# Changing a minibinder against TipA, step by step

The binder covered a broad, mostly helical surface of the bacterial transcriptional activator TipA, where aromatic side chains and methionines lay among charged residues. It was a 90-residue minibinder that met this surface with two helices.

Target sequence: MGYSVGQVAGFAGVTVRTLHHYDDIGLLVPGERSHAGHRRYGDEDLDRLQQILFYRELGFPLDEVAALLDDPDADPRAHLRRQHELLTARIEKLQKMAAAVEHAMEARTMGINLTPEERFEVFGDKDPEQYAEEAEQRWGGTEAYAESQRRAARYTKDDWKRMQDEVRDWGERYDALMAAGDPPTSRAAMDLAEEHRQHICGWFYDCPYEMHLGLAEMYVADERFKAFYDSMRPGLAEHLRDAITANAARHTS

Starting binder: SDSDDERMEALLIFMFTMIISLMRMMRKIMKELEEKEEKGEDDDEEDEEDKELLRMMMKWSLPLRYMYNSLMDEYERRKRRRRRRSSSSR

Modelled complex:
Amino acid sequence: MGYSVGQVAGFAGVTVRTLHHYDDIGLLVPGERSHAGHRRYGDEDLDRLQQILFYRELGFPLDEVAALLDDPDADPRAHLRRQHELLTARIEKLQKMAAAVEHAMEARTMGINLTPEERFEVFGDKDPEQYAEEAEQRWGGTEAYAESQRRAARYTKDDWKRMQDEVRDWGERYDALMAAGDPPTSRAAMDLAEEHRQHICGWFYDCPYEMHLGLAEMYVADERFKAFYDSMRPGLAEHLRDAITANAARHTS
Amino acid sequence: SDSDDERMEALLIFMFTMIISLMRMMRKIMKELEEKEEKGEDDDEEDEEDKELLRMMMKWSLPLRYMYNSLMDEYERRKRRRRRRSSSSR
């Protein structure tokens, strides 16, 4: 028993002309003909049609669909696994796009100005849960990861506000120090450099003087990190690097 | 040395975790502000403080990611050198 071309067209939501075309090019050849010579489609033909339509929906041209379906090394379960993989990848891509749109709408509603690059870096290609999965995969058996998770879980909005207030107050005091003409080797500059190190220690991770020196060089070498400090006052990144260097020297000798 | 590599790894882990926490908090703040506006529960002073915090967090995220990427590249380079030395010993 089989189905007529009209029945199959109805089931699959395609035209009879489409099914004739698939037969004509050898992509879907009905397994039998009725006594009157009409095309008869069996269950195997319907399975193949469903696979054709799946790949066509994804935008594959017909010759590529034929190559995929006629691969002599493929078994039926491998095809289903391939379909599942393609669907999963598409869902993941669409979820990333939806998250990026959601964040762009939220930023616009709040009157927050971001450059296009900032929008893509903050919102566009990953959400924090994908980063969290990567962290678990890479580090998930280490004590440092367990400690960092515990520390990060404690930070509230008020903690982040306090952190911001500390950075702003420090930046204002550093600006005043530079306006007064104090060199990086002054006690006032070295004290602000030590405060900067203690801020990292208190919020992020133990920051020995050697590590602080390494960060200082990054502040002047990385244009965006440099721009962060220079937005507080032109030349602050280089002055701070020199103050960190002087502070390390007074504490390690 | 191996203790320097362990310290670098711990720093990388803490930085990556803090970036994740930063991004989660930014999304939370954005959501809270949107909900307050929709309900007409605006507090102009508190809302402006939250918007300022959000702007600063967005501006921090780029340098933090670049610093993490630089340190990760150096960590991976050191790790590959250790593997090569171990593989060449017989």

Every structure here was computed, and every gain, loss or tie was an estimate rather than a measurement. Each step altered the template, meaning the best design up to that point, and was compared with it. All changes were made in the binder.

Step 1. The changes were E9F, E32F and L33F, all in helix 1. E9 had rested on the target's W139, E32 had formed a salt bridge with its K157, and L33 had touched its M110. The predicted hold on the target became far looser, and the template stayed. The variant could not be placed reliably, so its contacts offered no explanation, and no single phenylalanine could be blamed.

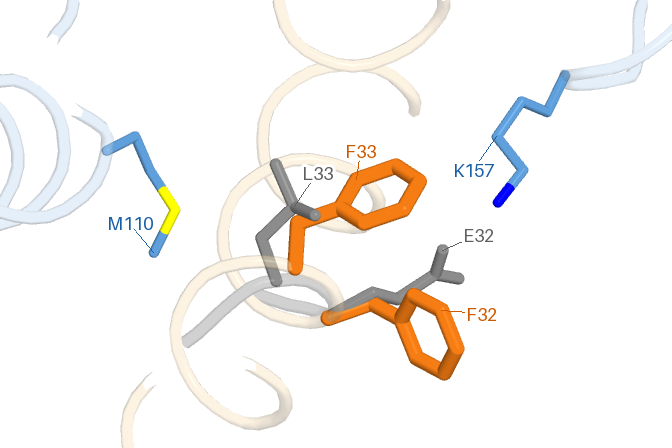
L33F and E32F near the target's M110 and K157, with the variant laid onto the earlier pose (old side chains gray, new ones orange, target residues blue). These views use one predicted model apiece and draw its polar contacts as dashes; only those that persist from model to model count as bonds in the text.

Step 2. M23R, E52D and Y66G replaced residues that had met the target's P128 and Y131 (M23), R168 (E52, by a salt bridge) and R224 (Y66). After these changes, the binder was predicted to hold about as tightly as the template, which was retained. R23 hydrogen-bonded to Y131 and to the target backbone at E121, V122 and K126. D52 traded the salt bridge for a backbone hydrogen bond with Q164, and G66 only grazed the target's D222. The new polar contacts may have offset the losses.

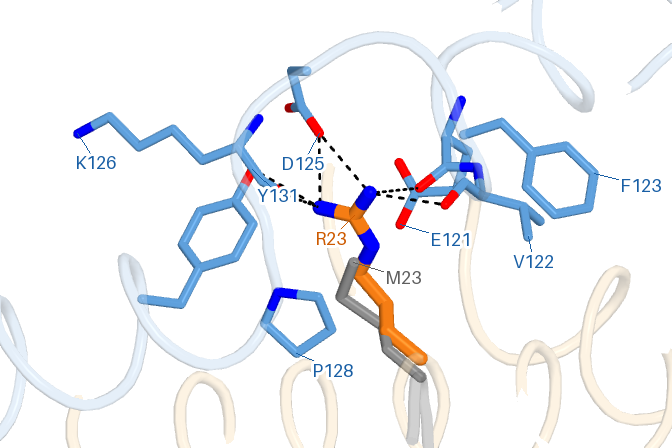
M23R beside the target's E121, V122, K126, P128 and Y131.

Step 3. T17N altered a helix 1 residue that had lain against the target's S148 and hydrogen-bonded to it. The prediction flagged it as probably indistinguishable from the template, and it was not kept. N17 preserved both interactions, suggesting that either small polar side chain could serve this serine.

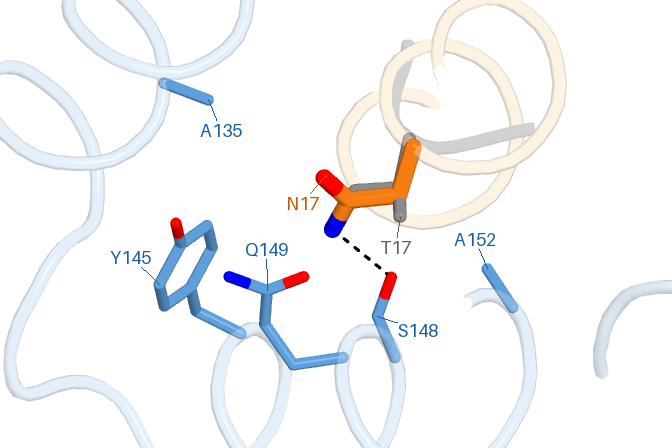
T17N with the target's Y145, S148 and Q149.

Step 4. This step combined L22M, E46L and R65F. L22 had touched the target's W160, E46 had no lasting partner, and R65 had hydrogen-bonded to the target's Y131 and E121 backbone. Computed scoring placed the variant level with the template, which stayed. M22 still met W160, L46 found no partner, and F65 leaned on the target's V122. Nonpolar contact may have made up for the arginine's hydrogen bonds.

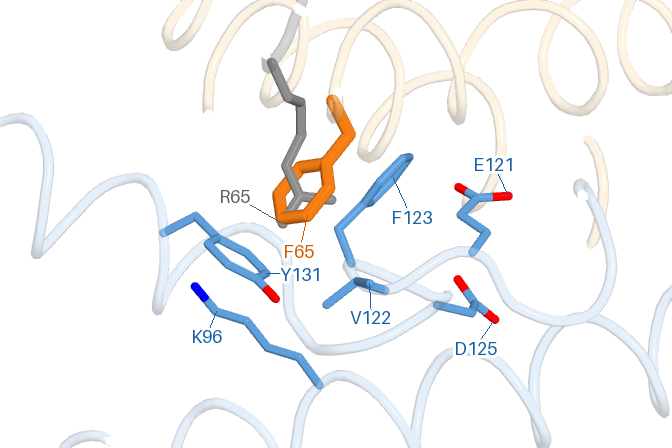
R65F near the target's E121, V122 and Y131.

Step 5. The changes were I13L, E37D and R65K. I13 had sat among the target's W139, A144 and Y145, E37 had brushed its T109, and R65 had made the hydrogen bonds just described. The modelled hold became looser, so the changes were dropped. L13 kept the same neighbors, D37 had no stable contact, and K65 bonded to the target backbone at E121 and V122. Elsewhere, the binder's F14 lost the target's S148, and its M18 lost Y155. Such conservative changes may have shifted helix 1, but the contacts gave no clear cause.

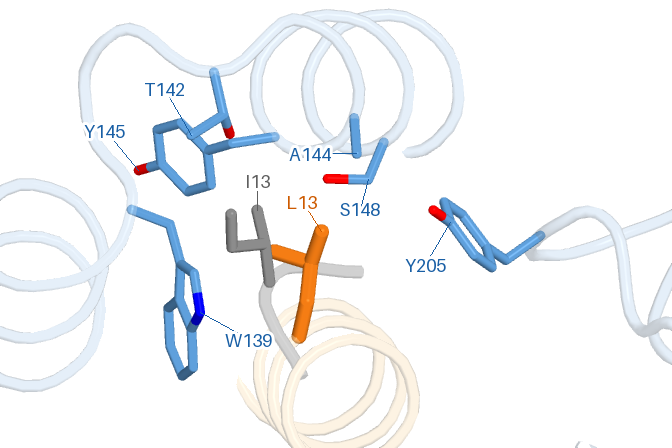
I13L among the target's W139, A144 and Y145.

Step 6. E9Y, L22A and M25L all fell in helix 1, where E9 had touched the target's W139, L22 its W160, and M25 its T156, K157 and W160. Afterward, the binder was expected to hold about as tightly as the template, and nothing was carried forward. Y9 had no lasting partner, while A22 and L25 both still reached W160. Keeping the tryptophan covered may have been enough, even with a smaller side chain.

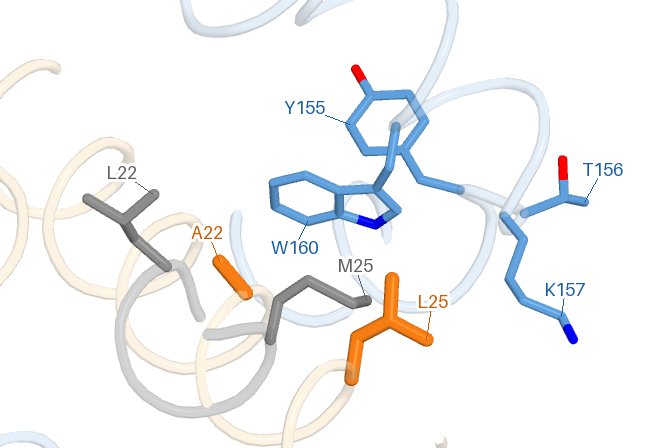
M25L and L22A near the target's T156, K157 and W160.

Step 7. E37V, D50Q and E76R each replaced an acid. D50, in helix 2, had formed salt bridges with the target's K157 and K161, while E37 and E76 had only grazed its T109 and R138. The prediction marked the variant as probably looser than the template, and it was set aside. V37 had no regular contact, Q50 merely brushed K157, and R76 brought a positive charge close to R138. Lost attraction and added repulsion were both plausible causes, though the step could not separate them.

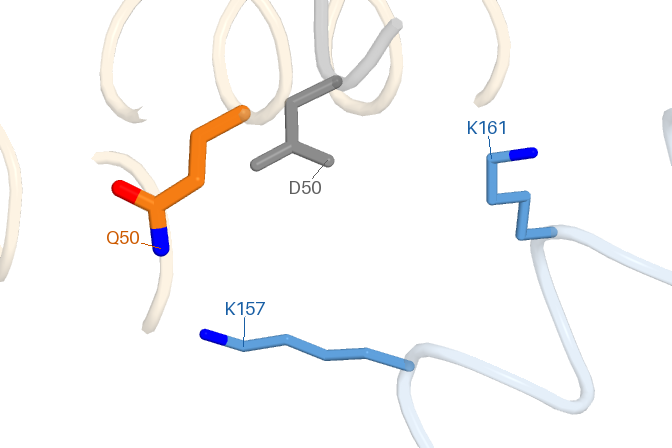
D50Q beside the target's K157 and K161.

Step 8. E48K, P63F and S70W all lay in helix 2. Only P63 had a consistent partner, the target's F225. Computed scoring placed the variant above the template, and it became the new template with all three changes. F63 still met F225, while K48 and W70 made no lasting contact. Elsewhere, the binder's Y68 gained a hydrogen bond to the target's R138, and its W60 lost F228. Phenylalanine may have suited the aromatic neighbor, and removing a proline may have steadied the helix, but neither effect was isolated.

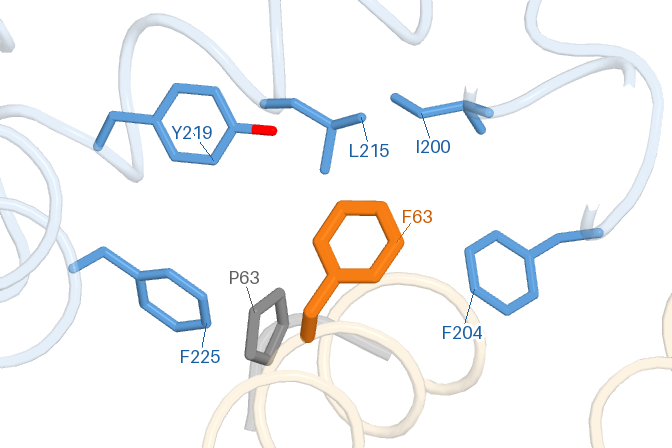
P63F near the target's F204, L215, Y219 and F225, with the old binder laid onto the new pose.

Step 9. The change was M72F, at a helix 2 position that by then only skimmed the target's R138. The predicted hold was neither tighter nor looser, and the methionine stayed. F72 found no consistent partner, so the ring probably had little to contribute at this edge of the interface.

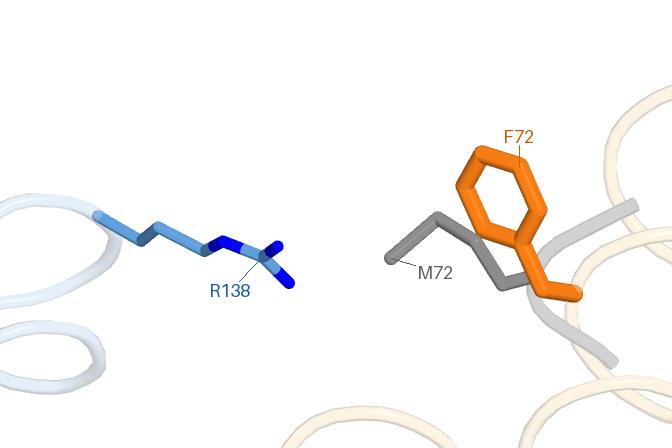
M72F near the target's R138.

Step 10. L11A, R27K and W60M were made together. L11 had touched the target's Y205, R27 had met its P128 and hydrogen-bonded to its H103, and W60 had lain against its W160, M163 and Q164. With these changes, the binder was predicted to hold about as tightly as the template, which was kept. A11 retained Y205, K27 retained only P128, and M60 still covered W160 and M163. The smaller side chains apparently preserved enough packing, perhaps helped by the binder's W70 and L71 reaching the target's L215 and Y205.

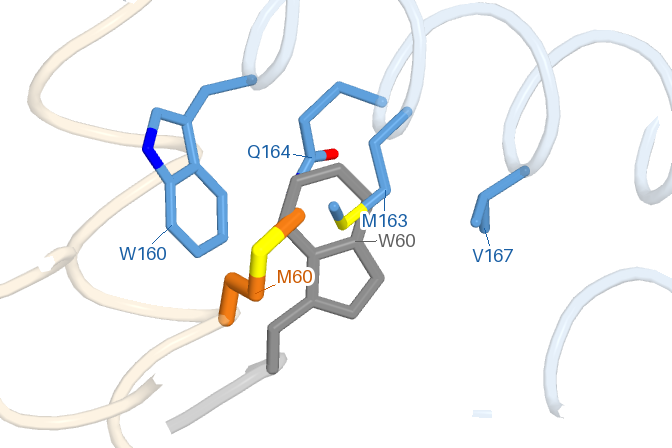
W60M against the target's W160, M163 and Q164.

Step 11. E32V, K59R and Y68F came next. E32 now only brushed the target's K157, K59 had no regular partner, and Y68 hydrogen-bonded to the target's R138. The calculation flagged the variant as probably indistinguishable from the template, and it was not adopted. V32 and R59 made no lasting contact, and F68, lacking the hydroxyl, just grazed R138. That hydrogen bond therefore seemed dispensable, perhaps because water could compete for it.

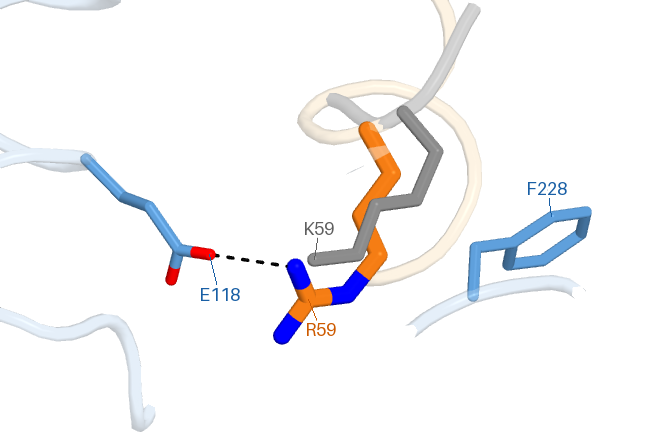
K59R near the target's E118 and F228.

Step 12. This step made I29A, L64Y and L71Q. I29 had rested on the target's K157 and L64 on its F204, while L71 had no stable partner. Computed scoring put the variant below the template, which stayed. A29 lost its contact, Y64 touched both W160 and F204, and Q71 skimmed the target's L215. Lost packing at position 29, or polar groups beside hydrophobic residues, could have outweighed the tyrosine's added reach.

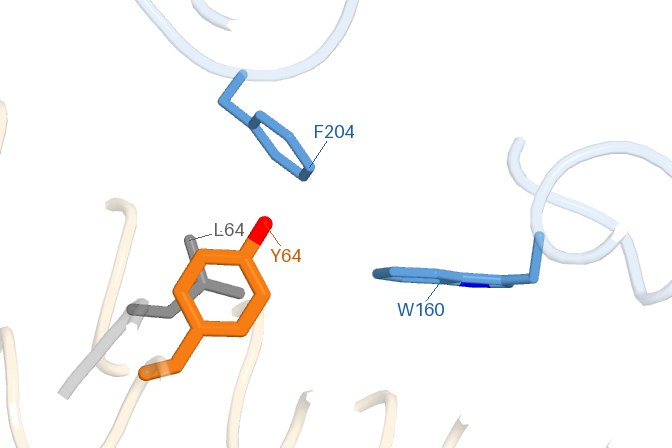
L64Y beside the target's W160 and F204.

Step 13. The change was F14I, in helix 1, where the ring had spanned the target's S148, R151, F204 and Y205. The predicted hold became looser, and F14 was kept. I14 still touched S148 and Y205 but no longer reached R151 or F204. Because the change came alone, the loss could be assigned to it: a short, branched side chain probably could not fill the space of a flat ring.

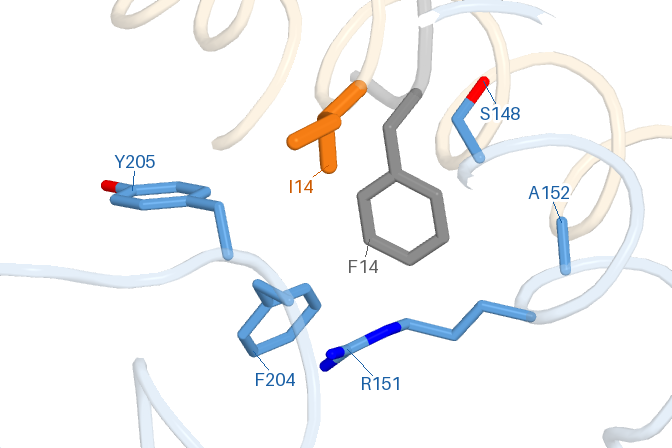
F14I among the target's S148, R151, F204 and Y205.

Step 14. F16L, L22F and L54H replaced residues that had met the target's Y131, A135 and W139 (F16), W160 (L22) and M110 (L54). After them, the binder was expected to hold more loosely than the template, and they were discarded. L16 kept only A135, F22 touched W160 and the target's M163, and H54 left M110. The binder's M30 and M58 also lost the target's F123. Reduced aromatic packing at position 16 was one plausible cause, alongside crowding at 22 or polarity at 54.

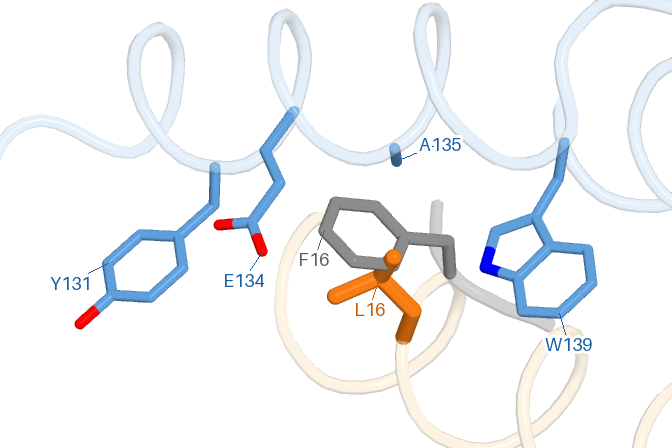
F16L near the target's Y131, A135 and W139.

Step 15. M56F altered a helix 2 residue that had touched only the target's Q164. The prediction flagged it as probably tighter than the template, and it was carried forward. F56 kept Q164 and extended to the target's M163 and V167, while the binder's W60 regained F228. The gain belonged to this lone change, most likely because the ring covered a hydrophobic patch that methionine had missed.

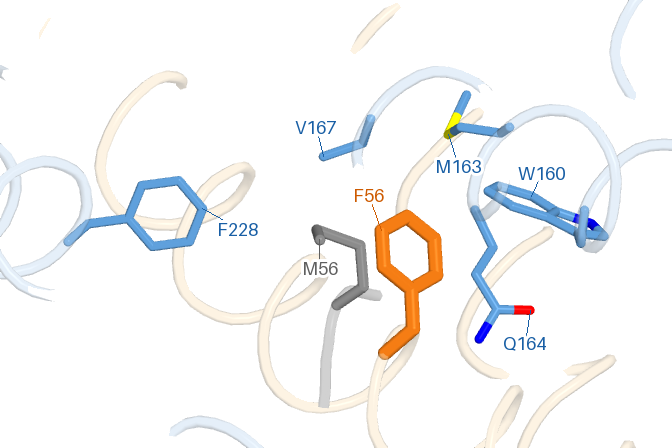
M56F against the target's M163, Q164 and V167.

The best design overall carried E48K, M56F, P63F and S70W. It was predicted to bind far better than the starting design, and its interface was modelled with confidence.

Final binder: SDSDDERMEALLIFMFTMIISLMRMMRKIMKELEEKEEKGEDDDEEDKEDKELLRFMMKWSLFLRYMYNWLMDEYERRKRRRRRRSSSSR

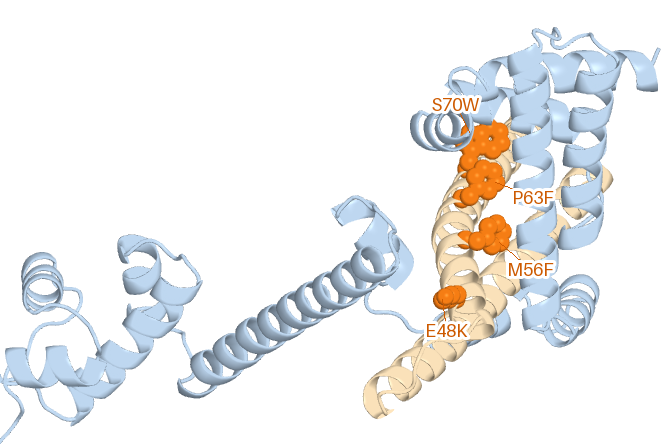
The final complex, with the target pale blue, the binder pale orange and the changed side chains as orange spheres.

For this target, the predictions favored aromatic side chains where they could lie against hydrophobic surface. The clearest cases were the binder's F14, against the target's R151, F204 and Y205, and its F56, against M163 and V167. Support was less direct for F16, against the target's Y131 and W139, and for F63 and W70, which in the final model met its F225, F228 and Y229 and its M218, respectively. The models also suited a small polar residue at binder position 17 for the target's S148, nonpolar residues at 22, 25 and 60 around its W160, and an acid at 50 for its K157 and K161.

The predictions argued against replacing the ring at position 14 with isoleucine. More tentatively, they discouraged shortening 16 or 29, putting polar groups at 54, 64 or 71, and bringing positive charge near the target's R138. Bulk alone earned no predicted gain: a ring at position 72 made no evident difference, and phenylalanines at 9, 32 and 33 together were strongly disfavored.